The surface that the binder covers is a helix and an adjoining loop on the target, a thioredoxin family protein from Deinococcus. It mixes charged side chains with nonpolar ones, among them a tryptophan and a methionine.

Target sequence: MPVTRLELCTDHLTIEQRETLLDTVWDALRISPGMVSADGNVELCLSQCGAQVSAEDAPLVRVDGQEYRNVTPERLQTLLRRWSR

Starting design, an 84-residue minibinder: SEIERALEIAEEDFEEAHRLYNEAYKKYPDSPRFQRADDARDIAYKLMRKAKELYEKGASSEEIIYIIFLYLIIVPIFLHLILH

Predicted structure:
């Protein structure tokens, strides 16, 4: 079974915004960047958003390459519910 | 730098401690030890993130070392709680 790659793109984030989103992932999955979840299903990665992504699209999150734009911490919690227990 | 090395060690130590937590939890999921261990784990995680954040922002060495020191107090408590 392949590991789902959860990418947080940090290009347009302040340090405070980035850390809030990372805390959201930690609270849901108990992983930090570079770690795979305890059940082995999800890996968290930090990445660059790419040249086509503007500050208005941030925060950008990718799940196995599928992009989600304007991901607030609340939307991130909702996205993460598919893997949290 | 010595601070950068200390942060790398802190992160490695946290990852190992977190792995040990997960192993113990799989074996004894109903144990009451994990409630206090969860609090210590969350504190250790957030101290580690804070130290790395302060280093990235160019905070003073004294401020970063203080956070690392608090982290070094918490991690042995966390490990004691999951092993005993």
């Amino acid at each position: 079974m392949p590991v789902t790659r959860l990418e947080l793109c940090t290009d347009h984030l302040t340090i405070e915004q980035r850390e809030t989103l990372l805390d959201t992932v930690w609270d849901a999955l108990r992983i930090s960047p570079g770690m795979v979840s305890a059940d082995g299903n999800v890996e968290l990665c930090l990445s660059q958003c790419g040249a086509q992504v503007s500050a208005e699209d941030a925060p950008l999150v990718r799940v196995d390459g599928q992009e989600y734009r304007n991901v607030t911490p609340e939307r991130l919690q909702t996205l993460l519910r598919r893997w949290s227990r | 730098s010595e601070i950068e090395r200390a942060l790398e060690i802190a992160e490695e130590d946290f990852e190992e401690a977190h792995r040990l937590y997960n192993e113990a939890y799989k074996k004894y999921p109903d144990s009451p030890r994990f409630q206090r261990a969860d609090d210590a784990r969350d504190i250790a995680y957030k101290l580690m993130r804070k130290a790395k954040e302060l280093y990235e922002k160019g905070a003073s060495s004294e401020e970063i070392i203080y956070i690392i020191f608090l982290y070094l107090i918490i991690v042995p408590i966390f490990l004691h709680l999951i092993l005993h």

Every structure here is computed, and every verdict on binding is a prediction drawn from a modelled interface, not a measurement.

The binder's first helix lies over target Trp26 and the loop carrying target Arg30, Met35 and Ala38. Its second helix runs along the target helix toward target Ile15, Arg18 and Glu19. Each candidate makes one replacement in the template, the best binder design so far.

Problem: After Asp42→Asn, does the binder hold the target more or less avidly?

Solution: More avidly, the prediction suggests, and this candidate becomes the template. In the second helix, Asp42 hydrogen-bonds to target Trp26 and forms a salt bridge with target Arg30. The similarly sized but neutral Asn hydrogen-bonds to both. Target Arg30 also gains a salt bridge with binder Asp38 and packing from binder His18, so the benefit may lie in this wider network.

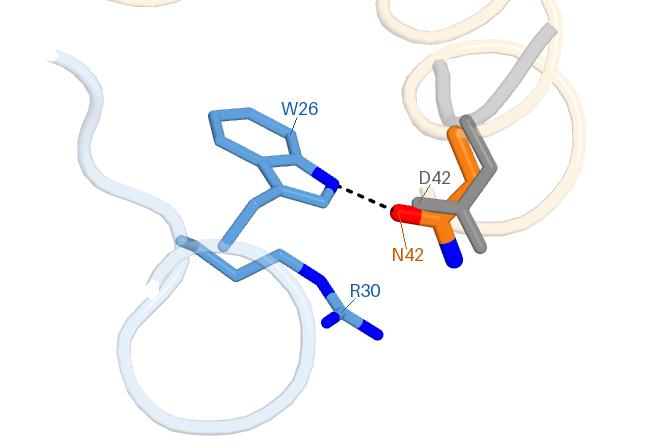
Asp42→Asn beside target Trp26 and Arg30, with the old side chain gray, the new one orange and target residues blue. Only one of the repeated predictions is pictured each time, with dashes for its possible hydrogen bonds; the description keeps to bonds found in a majority of the models.

Problem: How would binding shift if the binder took on Glu56→Met?

Solution: It is predicted to weaken greatly. Glu56, late in the second helix, rests against target Ile15 and pairs with the positive charge of target Arg18. Met touches both but cannot form the salt bridge, a likely cause of the loss. Binder Asn42 also loses its hydrogen bond to target Arg30.

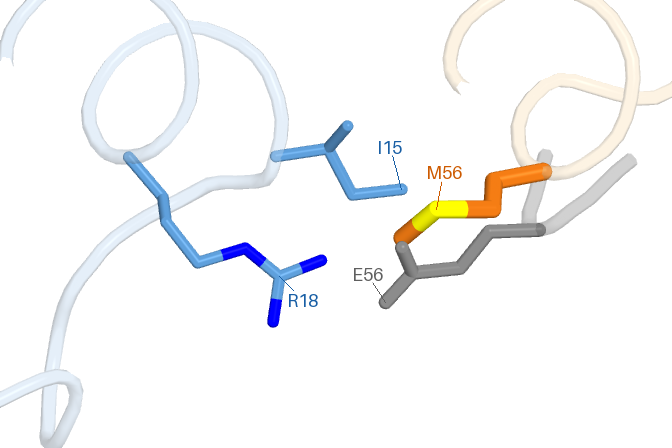
Glu56→Met beside target Ile15 and Arg18.

Problem: Is the Tyr25→Glu version a better binder than the template?

Solution: Yes, it is the better binder as modelled, and Glu25 joins Asn42 in the template. Neither Tyr nor Glu at this first-helix position keeps a consistent contact with the target, so the contacts do not explain the gain.

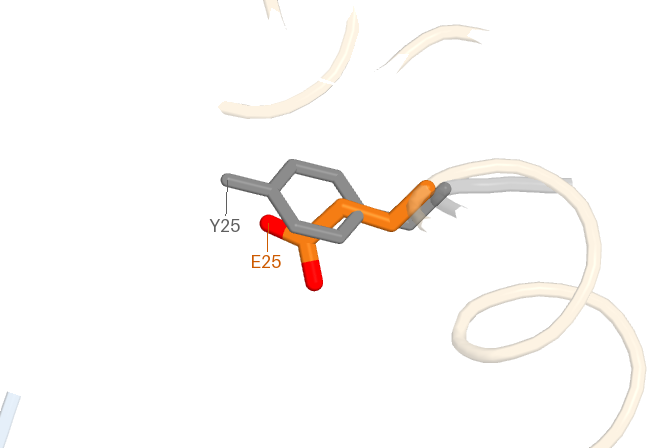
Tyr25→Glu, with no target residue near enough to draw.

Problem: What is the verdict on Glu56→Leu: a help, a hindrance, or neither?

Solution: A predicted hindrance. Leu preserves the packing against target Ile15 but gives up the salt bridge to target Arg18, and binder Asn22 and Glu53 lose touch with target Ala38 and Ile15 respectively. As with Met, nonpolar contact seems a poor substitute for the charge pair.

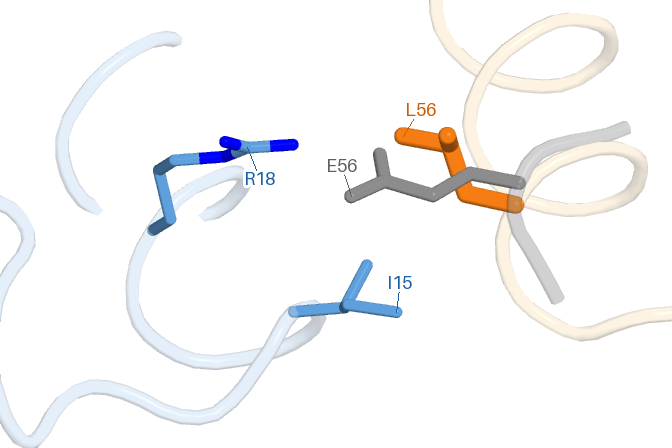
Glu56→Leu beside target Ile15 and Arg18.

Problem: After Asn42→Tyr, does the binder bind more or less avidly?

Solution: Far less avidly, by prediction. The bulky ring leans on target Trp26 in place of Asn's hydrogen bonds to target Trp26 and Arg30, and binder Lys46 loses its salt bridge to target Asp27. Binder Tyr45 gains hydrogen bonds to target Asp23 and the backbone of target Leu22, apparently without making up the difference.

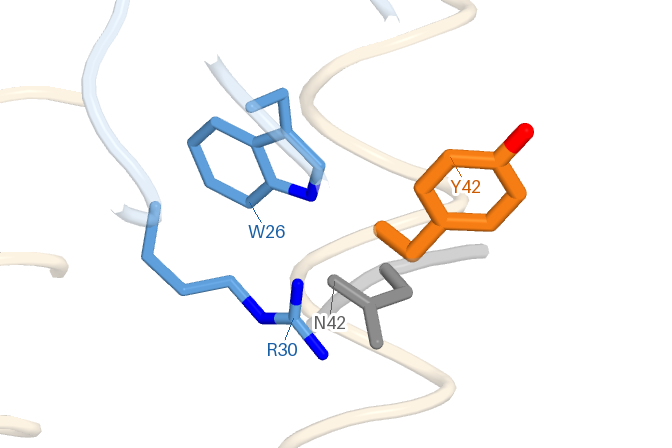
Asn42→Tyr beside target Trp26 and Arg30.

Problem: How would binding shift with Glu15→Lys?

Solution: It is expected to stay about the same, and the template keeps Glu15. This first-helix residue only grazes target Met35, while Lys brushes target Pro33 and Met35. With such faint contact and uncharged partners, the sign of the charge probably matters little.

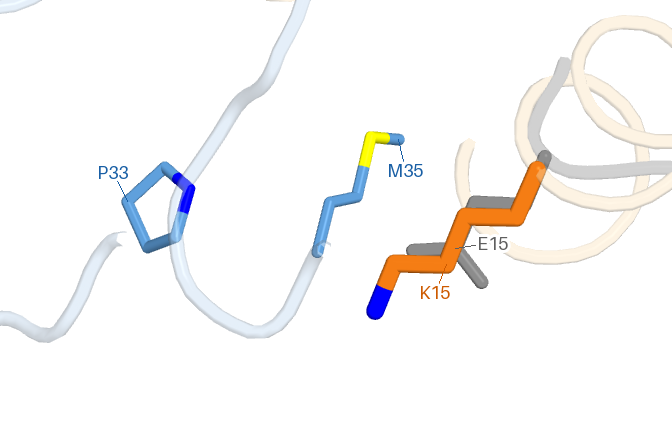
Glu15→Lys beside target Pro33 and Met35.

Problem: Does the Asn42→Gln candidate bind better than the template?

Solution: No, it is predicted to be a much poorer binder. Gln carries the same amide on a chain one carbon longer. It keeps the hydrogen bond to target Trp26 but loses the one to target Arg30, suggesting that reach matters here as well as polarity.

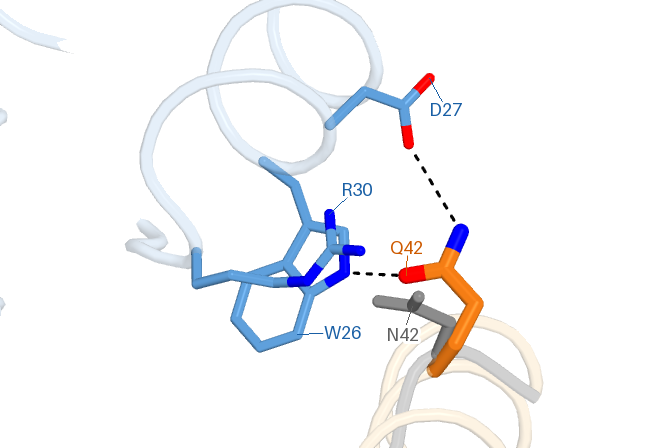
Asn42→Gln beside target Trp26, Asp27 and Arg30.

Problem: Is Tyr71→Phe a help, a hindrance, or neither?

Solution: Neither, really, in the prediction, so Tyr71 stays. The replacement removes a hydroxyl from the third helix, at a position where neither ring settles against the target.

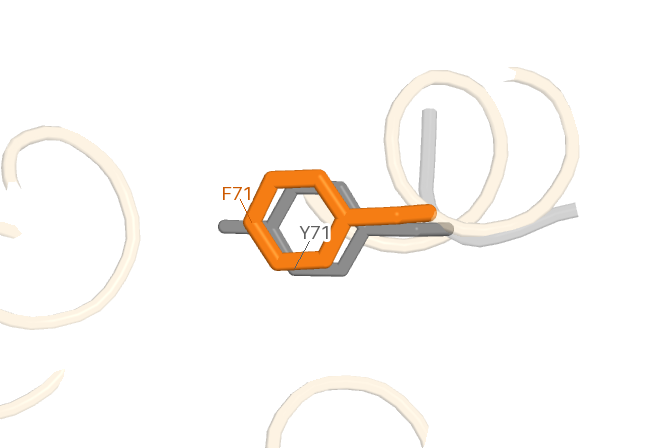
Tyr71→Phe, with no target residue near enough to draw.

Problem: After Phe14→Leu, is the target bound more or less avidly?

Solution: Less avidly, as computed. Phe14, in the first helix, lies against target Trp26 and Met35, whereas the smaller Leu reaches only the methionine. Binder His18 also loses its packing against target Trp26 and Arg30, though it gains a hydrogen bond to the backbone of target Val36. The broad aromatic ring seems to hold this cluster together better.

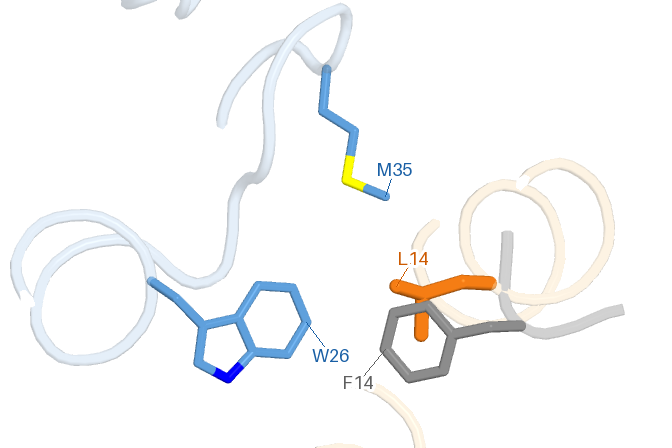
Phe14→Leu beside target Trp26 and Met35.

Problem: How would binding respond to Lys57→Met?

Solution: No real shift is predicted, and Lys57 remains. Toward the end of the second helix, both side chains touch target Ile15. That contact presumably needs only a flexible nonpolar stretch, which Met and the stem of Lys both supply.

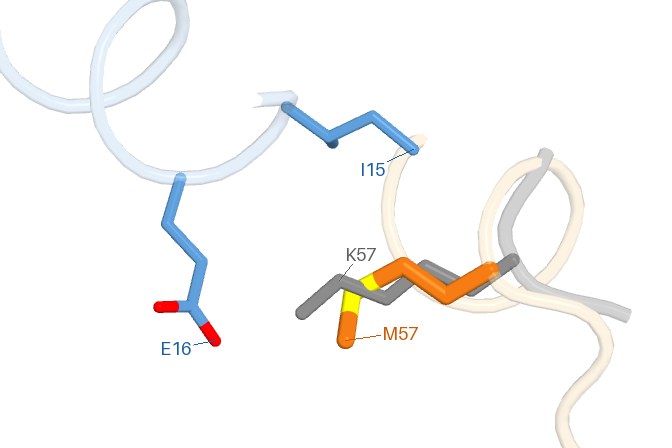
Lys57→Met beside target Ile15 and Glu16.

Problem: Is the Asn42→Asp version a better binder than the template?

Solution: No, they are predicted to be on par, and Asn42 stays. Asp keeps the hydrogen bond to target Trp26 and meets target Arg30 through packing and a salt bridge, but sits near the like charge of target Asp27. This reverses the earlier replacement, now with Glu25 present, so Asn's advantage over Asp appears to depend on context.

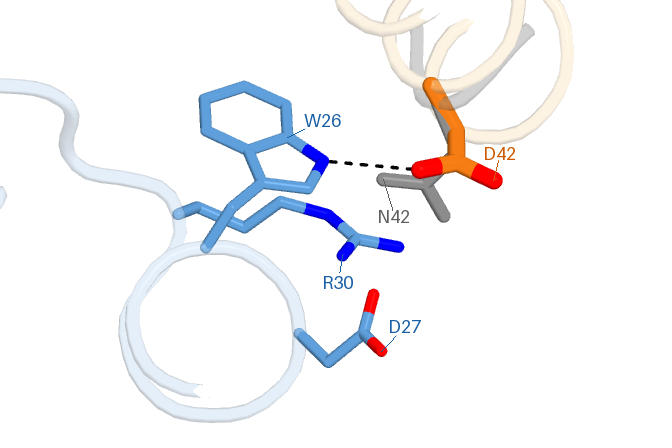
Asn42→Asp beside target Trp26, Asp27 and Arg30.

Problem: Does Asp38→Tyr help binding, hinder it, or do neither?

Solution: It is a large predicted hindrance. Asp38, in the second helix, forms a salt bridge with target Arg30. With Tyr, the binder cannot be placed reliably on the target, so its new contacts are unknown. Lost charge, added bulk or both could be responsible.

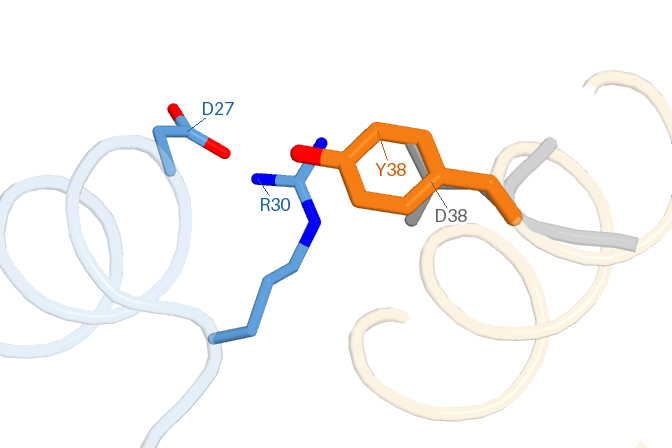
Asp38→Tyr, laid onto the template's pose, beside target Asp27 and Arg30.

Problem: After Glu53→Ile, does the binder bind more or less avidly?

Solution: Apparently neither; predicted binding looks unchanged, and Glu53 stays. This second-helix residue touches target Ile15 and Glu19, despite sharing the latter's negative charge. Ile removes that mismatch and still touches target Glu19, but loses target Ile15. The two effects may cancel, or both may be small.

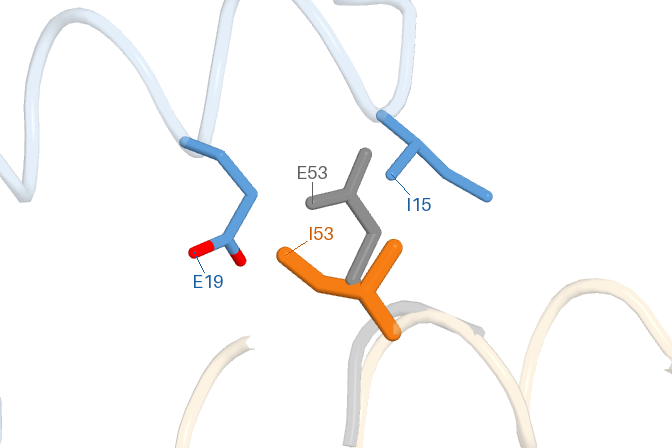
Glu53→Ile beside target Ile15 and Glu19.

Problem: How would binding shift if the binder took on Asp38→Trp?

Solution: It is expected to weaken sharply. The large, neutral indole cannot replace Asp's salt bridge to target Arg30, and no trustworthy arrangement of the complex emerges. Since Tyr is also large and neutral, these candidates cannot separate the effect of size from that of charge.

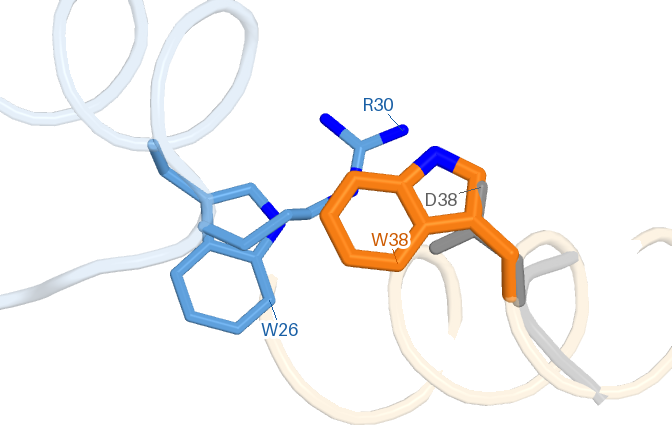
Asp38→Trp, laid onto the template's pose, beside target Trp26 and Arg30.

Problem: Does His18→Leu make a better binder than the template?

Solution: No, a far poorer one by prediction. From the first helix, His18 nestles among target Trp26, Arg30 and Met35 and hydrogen-bonds to that arginine's backbone. Leu keeps the tryptophan and methionine contacts but loses both links to the arginine. A ring that can pack and hydrogen-bond at once seems to be worth more than the contacts gained elsewhere, including a salt bridge from binder Lys46 to target Asp23.

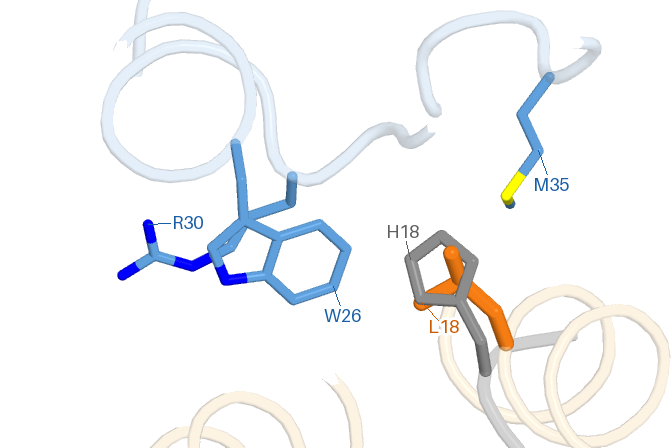
His18→Leu beside target Trp26, Arg30 and Met35.

Problem: What is the verdict on Glu53→Val: a help, a hindrance, or neither?

Solution: Neither, as modelled, and the template stands. Val retains the contacts with target Ile15 and Glu19 without the like charge, and binder Lys26 gains a hydrogen bond to the backbone of target Ala38. Taken with Ile, this suggests that Glu53's repulsion costs little.

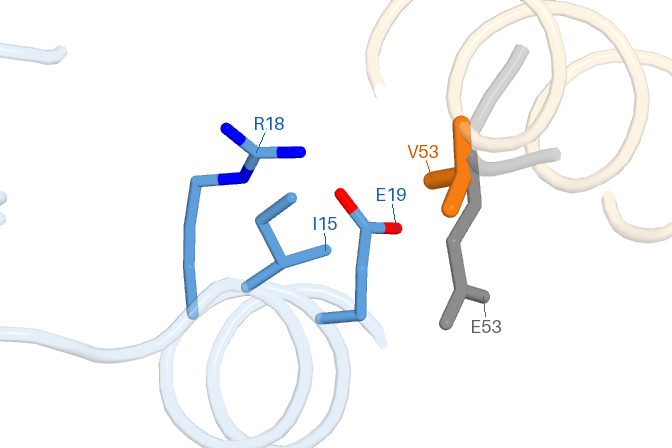
Glu53→Val beside target Ile15, Arg18 and Glu19.

Problem: After Arg49→Glu, does the binder hold the target more or less avidly?

Solution: Much less avidly, the prediction indicates. Arg49, in the second helix, forms a salt bridge with target Glu19 while lying near target Arg18. The candidate has no dependable modelled placement, so its contacts cannot be read. Plausibly, Glu turns the attraction to target Glu19 into repulsion.

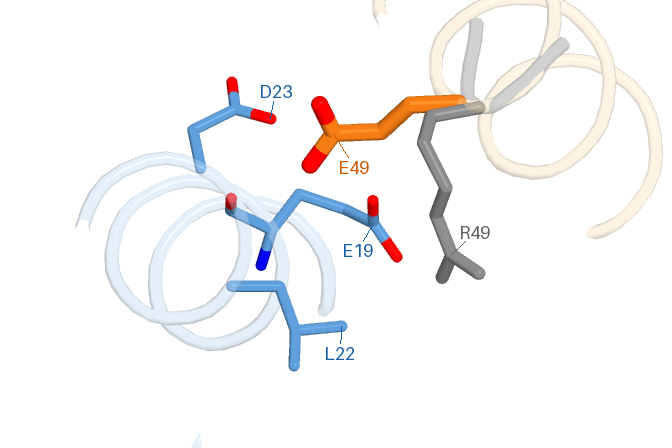
Arg49→Glu, laid onto the template's pose, beside target Glu19, Leu22 and Asp23.

The best design overall carries Asp42→Asn and Tyr25→Glu. It is predicted to bind far better than the starting design, and its interface is modelled with confidence.

Final sequence: SEIERALEIAEEDFEEAHRLYNEAEKKYPDSPRFQRADDARNIAYKLMRKAKELYEKGASSEEIIYIIFLYLIIVPIFLHLILH

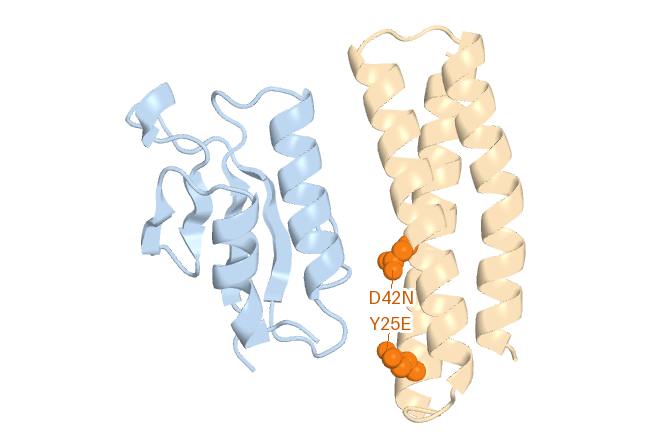
The final complex, with the target pale blue, the binder pale orange and the changed side chains, Glu25 and Asn42, as orange spheres.

The predictions favor a binder that surrounds target Trp26, Arg30 and Met35. On the binder, that means an aromatic ring at 14, a His at 18 that both packs and hydrogen-bonds, a small acid at 38, and a short polar residue at 42, either Asn or, with Glu25 present, Asp. Binder Arg41 and Tyr45 also lie against target Trp26, though no candidate tests them. Along the target helix, the predictions favor complementary charges, with binder Arg49 facing target Glu19 and binder Glu56 facing target Arg18.

Binder Glu25 is favored for reasons the contacts do not reveal, while positions 15, 53, 57 and 71 tolerate the replacements tried. The changes to avoid, by these predictions, are Leu at 14 or 18, large aromatics at 38, longer side chains at 42, an acid at 49 and nonpolar residues at 56.